The starting design was a 64-residue minibinder of three helices, set against a MarR family winged helix-turn-helix transcriptional regulator from the Stutzerimonas stutzeri subgroup.

Target sequence: MSITAMTTLKRVLDAVRAEAPELPTQQLHALLVIGLDEGLSVQDVQKRTGMTNSSGSRNVRALMEYAGEGRKGLHWVDWKPNPQNLREKLLYLSPKGKEVMDKMMKVMEG

Starting design: MSVFRERDELLKYLTREEILDLFRALVGRAVRRKARAPGSSPEEVEAFIQRMEALWQQLLEELQ

The predicted pose of the binder on its target:
Amino acid sequence: MSITAMTTLKRVLDAVRAEAPELPTQQLHALLVIGLDEGLSVQDVQKRTGMTNSSGSRNVRALMEYAGEGRKGLHWVDWKPNPQNLREKLLYLSPKGKEVMDKMMKVMEG
Amino acid sequence: MSVFRERDELLKYLTREEILDLFRALVGRAVRRKARAPGSSPEEVEAFIQRMEALWQQLLEELQ
């Protein structure tokens, strides 16, 4: 049962895209970063993923319950205000986000 | 042969940098999950870390 790294990545992508067929790569990257270190701000996620401020905010909102402009997001990410700066959101996996993350991790574990 | 086909397919819509970034995050999350799992022994965690390191090195070779 020897599988390559590319096959592993393809299987992770397949598992995620079964949930969200058109998920952009930057949104997947943001999800993984948030799941690795819950409690990051949107700015922290932007820095770690290399996204611009406008693109990063839009991509993170797409993972939340509301993506802005009256549109719903995937709701794989929840947020709480930073107690030290109430205008700042800290990001966490929602229950659905945890389910998606578990599917990806099962692929990684083999 | 299948490695080149799958690599070439992924490169149609992911850059090499994106592949590296995604895989690094996946490995990091998988290792942390294994280390925190109830019932995992230190030996099982270490073996998993070694497997993930090998998989990362394999990715680097496949992307060259």
């Amino acid at each position: 049962m020897s599988i390559t790294a590319m096959t592993t990545l393809k299987r992770v992508l397949d598992a995620v895209r079964a949930e969200a067929p058109e998920l952009p790569t930057q949104q997947l990257h943001a999800l993984l970063v948030i799941g690795l270190d819950e409690g990051l701000s949107v700015q922290d996620v932007q820095k770690r993923t290399g996204m611009t401020n406008s693109s990063g905010s839009r991509n993170v909102r797409a993972l939340m319950e509301y993506a802005g402009e009256g549109r719903k997001g995937l709701h794989w990410v929840d947020w709480k205000p930073n107690p030290q700066n109430l205008r700042e959101k800290l990001l966490y996996l929602s229950p659905k986000g945890k389910e998606v993350m578990d599917k990806m991790m099962k692929v990684m574990e083999g | 042969m299948s490695v080149f086909r799958e690599r070439d397919e992924l490169l149609k819509y992911l850059t090499r940098e994106e592949i590296l970034d995604l895989f690094r995050a996946l490995v990091g999350r998988a290792v942390r999950r294994k280390a925190r799992a109830p019932g995992s022994s230190p030996e099982e965690v270490e073996a998993f870390i070694q497997r993930m390191e090998a998989l990362w090195q394999q990715l680097l070779e496949e992307l060259q």

The binder's second helix lay across a largely hydrophobic surface, with L22, F23 and L26 among the target's L9, V12, L28, L32 and M108. Farther along that helix, R32 and R33 formed salt bridges with the target's D37, D102 and E109. The first and third helices flanked the target's N-terminal stretch around M6. Every structure and outcome here is a computed prediction, with no experiment behind it. Each mutant was built on the best design so far, the incumbent, and compared with it.

Once I19F/R29H was in the sequence, predicted affinity was far lower. In the second helix, F19 reached the target's M6 as well as L9, while H29 lay against G35, L36, M101 and M105 without arginine's hydrogen bond to the G35 backbone. Binder F23 and L26 lost touch with the target's M108 and M104, respectively, so the new rings may have disturbed the packing between them.

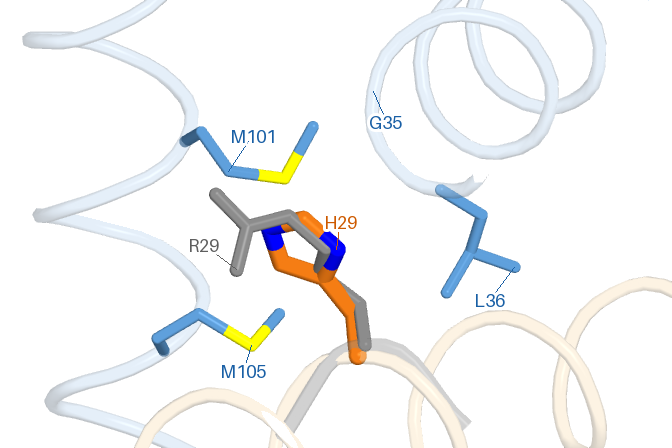
R29H beside target G35, L36, M101 and M105, with the old side chain in gray, the new one in orange and the target's residues in blue. In every panel, a dashed line is a polar contact in that particular model; only those that persist from model to model count as bonds in the text.

E6Q/F48L, when placed in the incumbent, shifted predicted binding unfavorably. Q6, in the first helix, kept the hydrogen bond to the target's T7 and added one to T4. L48, in the third, still touched the target's E109, and binder M52 gained contact with M108. These contacts did not explain the decline.

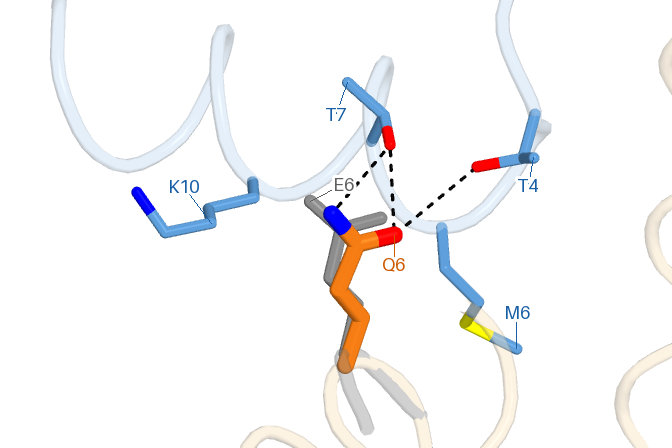
E6Q with target T4, M6, T7 and K10.

Computed affinity after E18Q/L26H stood far below the incumbent's, and the mutant could not be placed reliably on the target. E18 had rested against the target's T25, while L26 had nestled among V12, L32, M104 and M108. A polar ring would find few hydrogen-bond partners in that greasy pocket, making histidine the likelier culprit, though it was not tried alone.

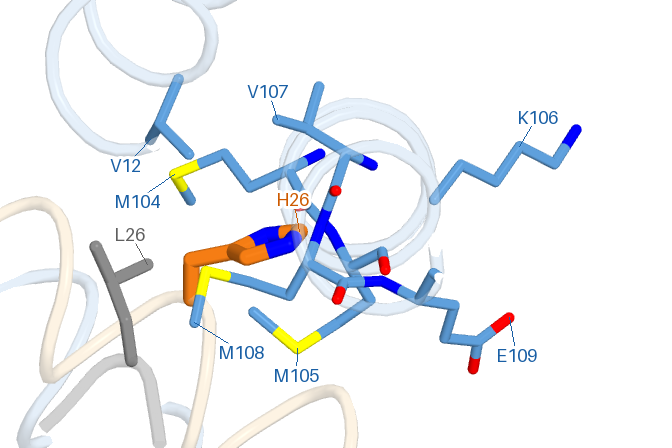
L26H, laid onto the earlier design's pose, with target V12 and M104 through E109.

The L14R/R51E mutant brought a large predicted loss of affinity. R14, in the loop after the first helix, hydrogen-bonded to the target's T25 but put its positive charge near the target's R17. In the third helix, E51 gave up arginine's hydrogen bond to the E109 backbone and found no lasting partner. Both repulsion and the missing bond could have hurt, and binder I19 and F23 lost hydrophobic contacts too.

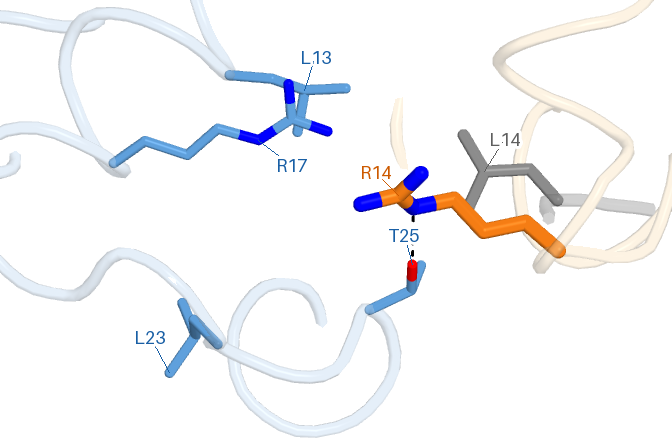
L14R with target L13, R17, L23 and T25.

Introduced into the binder, L10D/G28K/A30Q/L63F severely compromised predicted affinity and left the binding pose uncertain. L10 had covered the target's M6 and L9, G28 had grazed L36, A30 had met M108, and L63 had touched M6. Putting a charged aspartate against hydrophobic side chains was a plausible cost, but four simultaneous changes left the blame unsettled.

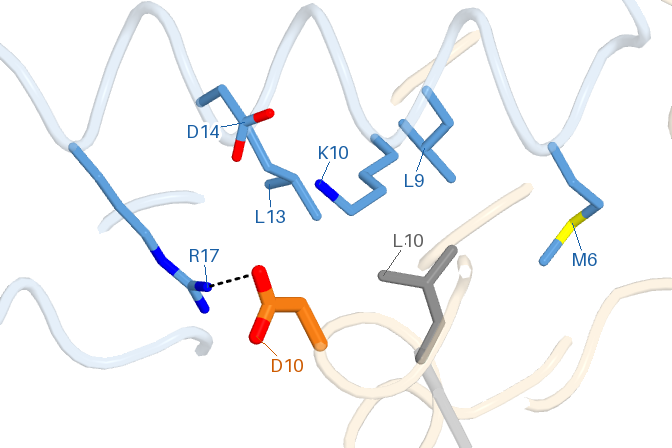
L10D with target M6, L9, K10, L13, D14 and R17.

With F23W/L26E in the sequence, modelled affinity was much lower, again without a dependable pose. F23 had fitted among the target's A5, T8, L9 and M108, next to the pocket holding L26. Tryptophan may have been too bulky, and glutamate would have had to bury a charge. Like histidine before it, glutamate hinted that position 26 needed a nonpolar side chain.

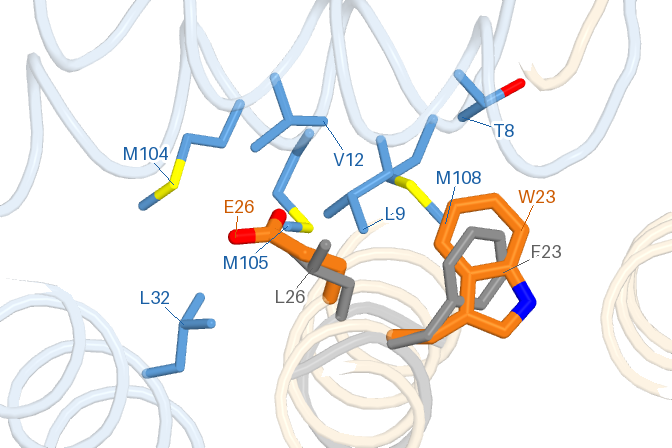
L26E and F23W, laid onto the earlier design's pose, with target T8, L9, V12, L32, M104, M105 and M108.

Placing R7K/E18P in the incumbent shifted predicted binding sharply for the worse. K7 touched the target's M6 just as arginine had, but P18 left T25 and only brushed H29. Binder V3, I19 and L55, one in each helix, also lost contacts. Proline restricts the backbone and lacks an amide hydrogen, so it may have altered the start of the second helix and the seating of the bundle.

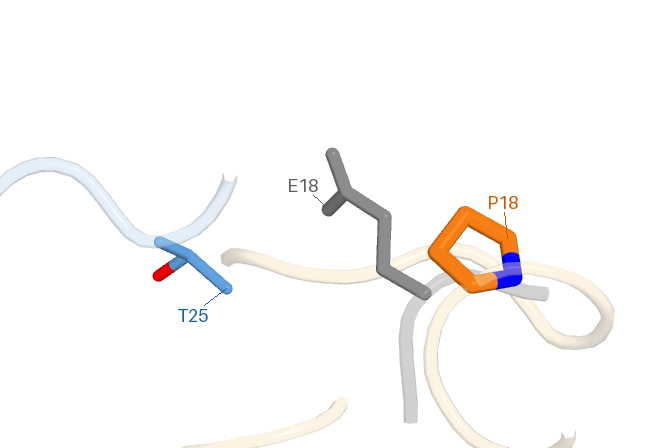
E18P with target T25.

Predicted affinity after R33Y/L63I stood about level with the incumbent's. Y33 gave up the salt bridges to the target's D102 and E109 and leaned on D102 and M105 instead, while I63 preserved the contact with M6. The bridges apparently added little, perhaps because water competes well for charges at an interface's edge. The starting design stayed in place.

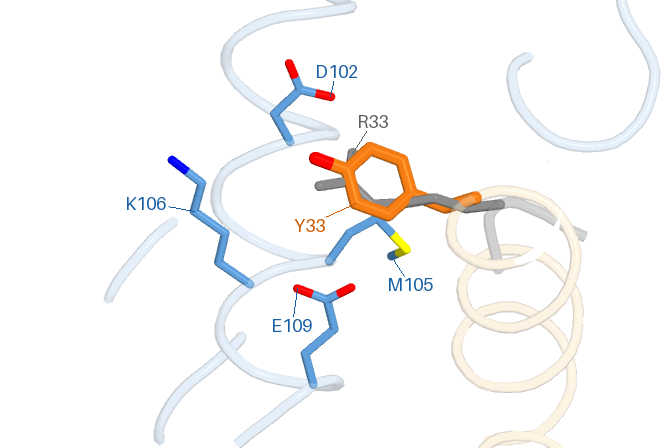
R33Y with target D102, M105, K106 and E109.

The R29I/L55D mutant yielded a predicted gain in affinity. I29 lost the hydrogen bond to the target's G35 backbone but settled against L32, G35, L36, M101 and M105. Those mostly nonpolar surroundings plausibly suited a branched hydrocarbon better than arginine or the earlier histidine. In the third helix, D55 all but let go of the target's A5, while binder R51 gained a hydrogen bond to the M108 backbone. Neither change was tested alone, and both were carried forward in the new incumbent.

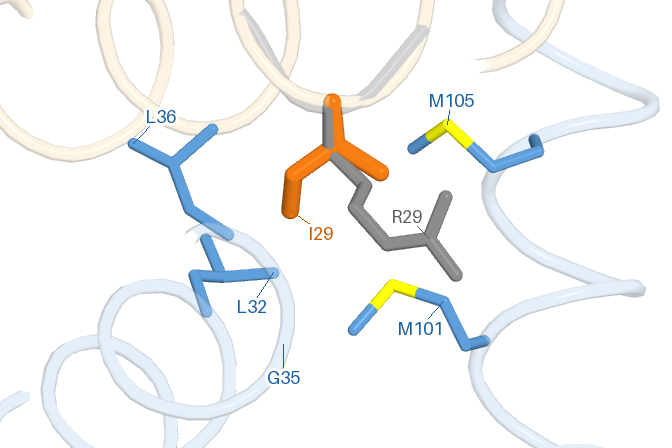
R29I with target L32, G35, L36, M101 and M105.

Introduced into this binder, E6H/R33V roughly conserved predicted affinity. H6 lost the hydrogen bond to the target's T7 but lay against T7 and K10. V33 dropped the salt bridges and scarcely reached M105, although neighboring binder K34 picked up a bridge to E109. Arginine at 33 again looked replaceable, and the incumbent stayed.

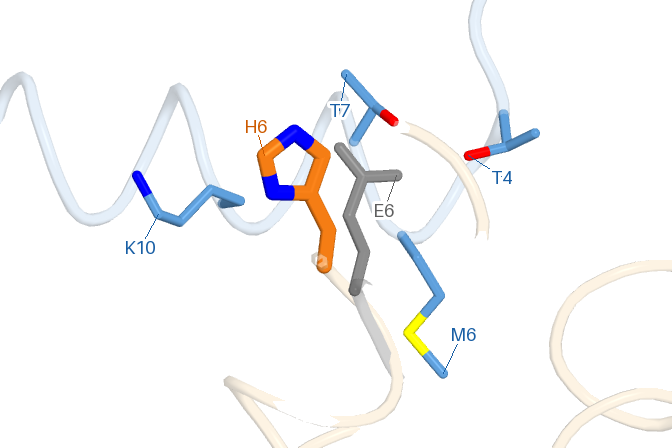
E6H with target T4, M6, T7 and K10.

Once L14M/L22I/A25L/K34R was in the sequence, predicted affinity was higher. M14 kept the loop's contact with the target's T25, and I22 held on to L28 while trading H29 for L32. L25 reached beyond alanine's contact with L32 to take in V33, whereas R34 had no consistent partner. Fuller hydrophobic cover around the target's L32 was a reasonable explanation, though binder Q58 and E62 also gained hydrogen bonds to the target's backbone. All four changes passed into the new incumbent.

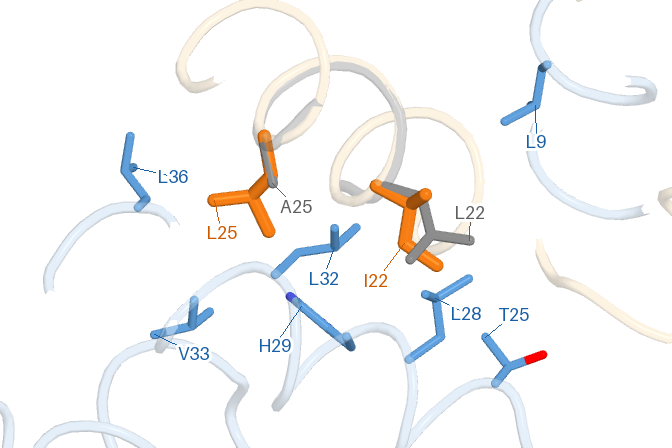
L22I and A25L with target L9, T25, L28, H29, L32, V33 and L36.

D8F/Y13D, when placed in that incumbent, moved predicted binding in an unfavorable direction. Aspartate 8 had made no lasting contact, but F8 met the target's T7 and K10, while D13 lost tyrosine's faint touch on T25. Binder L11 came onto the target's M6, L9 and L13 as V3 left M6 and E6 left T7. The first helix seemed to have shifted into a less favorable position.

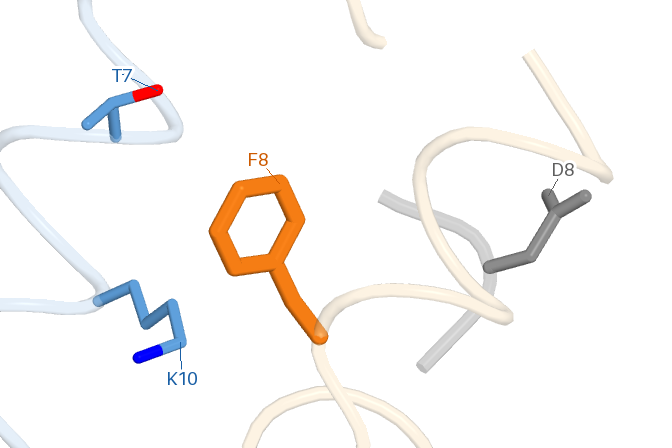
D8F with target T7 and K10, the old binder laid onto the new pose.

Modelled affinity after G28R/Q58E stood roughly where the incumbent's did. R28 made fuller contact with the target's L36 than glycine had. E58, in the third helix, kept glutamine's contacts with T4 and A5, including the hydrogen bond to the A5 backbone. Both sites seemed able to accept a charge, but neither change was kept.

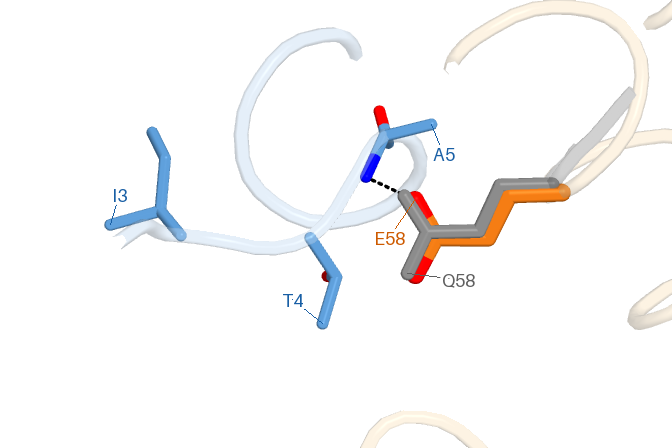
Q58E with target I3, T4 and A5.

The Y13D/M52L mutant came with a predicted affinity loss. D13 again had no stable partner, and L52 only skimmed the target's M108, as methionine had. Binder V3 and E6 once more lost their contacts while L11 moved onto the target. Since this happened without D8F, Y13 may have helped position the first helix despite hardly meeting the target itself.

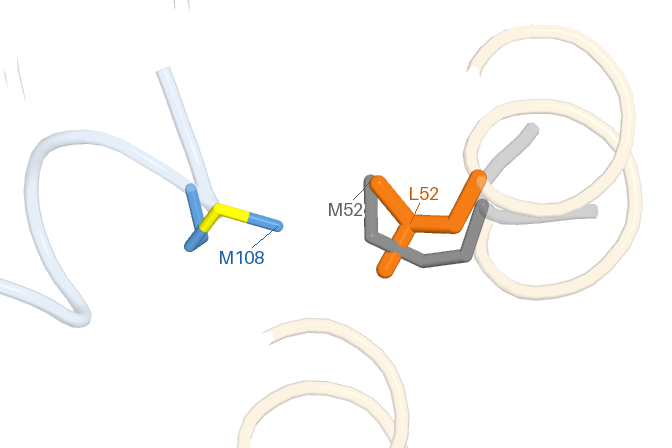
M52L with target M108.

Introduced together, I22L/G28I/L59M/E62Y left predicted affinity essentially conserved. L22 returned to the target's H29 from L32, and I28 rested on L36. In the third helix, M59 added the target's L9 to A5 and M6, while Y62 stayed against M6 without glutamate's hydrogen bond. Binder L25 lost V33, so the gains and losses may have cancelled. The incumbent remained.

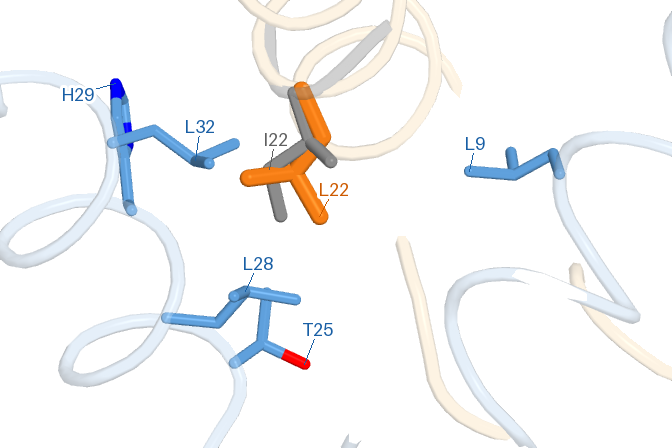
I22L with target L9, T25, L28, H29 and L32.

With D8F/L10A in the sequence, computed affinity was lower. F8 touched the target's K10, while A10 gave up leucine's hold on M6 and L9 for a contact with L13 and a hydrogen bond from its backbone to R17. Binder L11 again moved in as V3 and E6 disengaged. Alanine may have been too small to anchor the first helix, although D8F had accompanied a similar shift before.

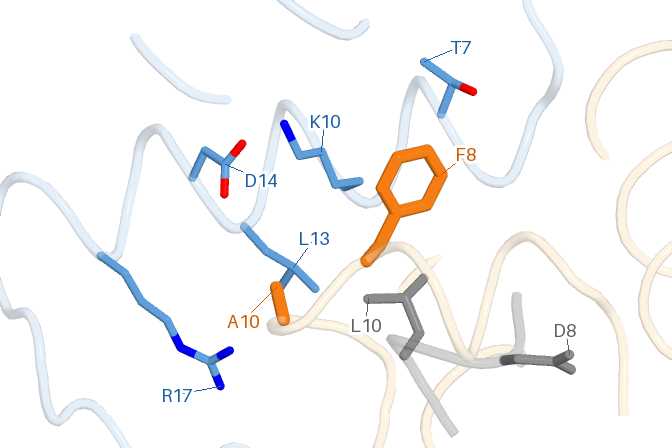
L10A and D8F with target T7, K10, L13, D14 and R17, the old binder laid onto the new pose.

E6Q/L10F/M14Q/F23Y, when placed in the incumbent, shifted predicted binding very unfavorably. Q6 lost its hold on the target's T7 and K10, and F10 left M6 and L9 for L13. Q14 added a hydrogen bond to the target's T25, and Y23 kept L9 and M108 while bringing a hydroxyl into hydrophobic surroundings. Binder E18 and Q58 lost contacts as well. No single cause could be isolated, but F10 suggested that shape mattered there as well as hydrophobicity.

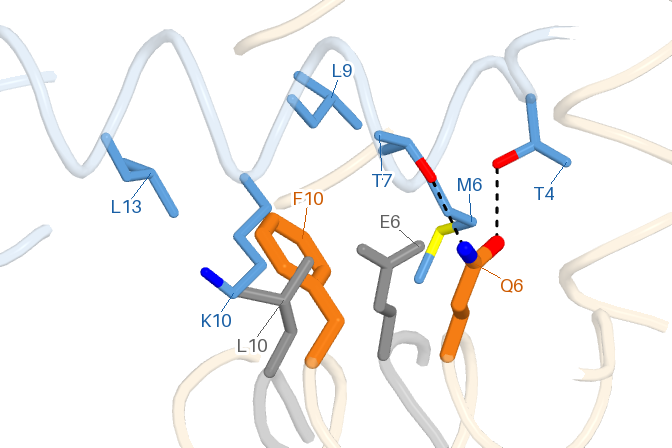
L10F and E6Q with target T4, M6, T7, L9, K10 and L13.

The best design overall therefore carried L14M/L22I/A25L/R29I/K34R/L55D. It was predicted to bind better than the start, with a confidently modelled interface.

Final design: MSVFRERDELLKYMTREEILDIFRLLVGIAVRRRARAPGSSPEEVEAFIQRMEADWQQLLEELQ

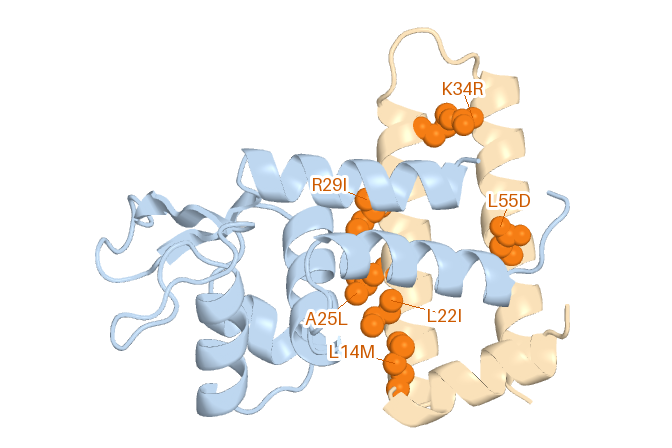
The whole final complex, with the target in pale blue, the binder in pale orange and the side chains that differ from the start as orange spheres.

For this target, the predictions favored a continuous hydrophobic face on the binder's second helix. That meant leucine or isoleucine at 22 against the target's L28, phenylalanine at 23 against L9 and M108, leucine at 25 over L32 and V33, leucine at 26 in the pocket by V12, and isoleucine at 29 between L36, M101 and M105. They also favored leucine at binder position 10 over the target's M6 and L9, tyrosine at 13, and a nonpolar residue at 14. R32 and R51 supplied hydrogen bonds to the target's backbone, while binder positions 28, 33, 58, 59, 62 and 63 tolerated some variety.

Because changes always came in groups, the warnings are inferences too. The predictions disfavored mutants with polar residues at binder position 26, larger or more polar rings at 23, proline at 18, a positive charge near the target's R17, or changes that unseated the first helix. Well-fitted nonpolar side chains appeared to serve this surface better than extra hydrogen bonds at its rim.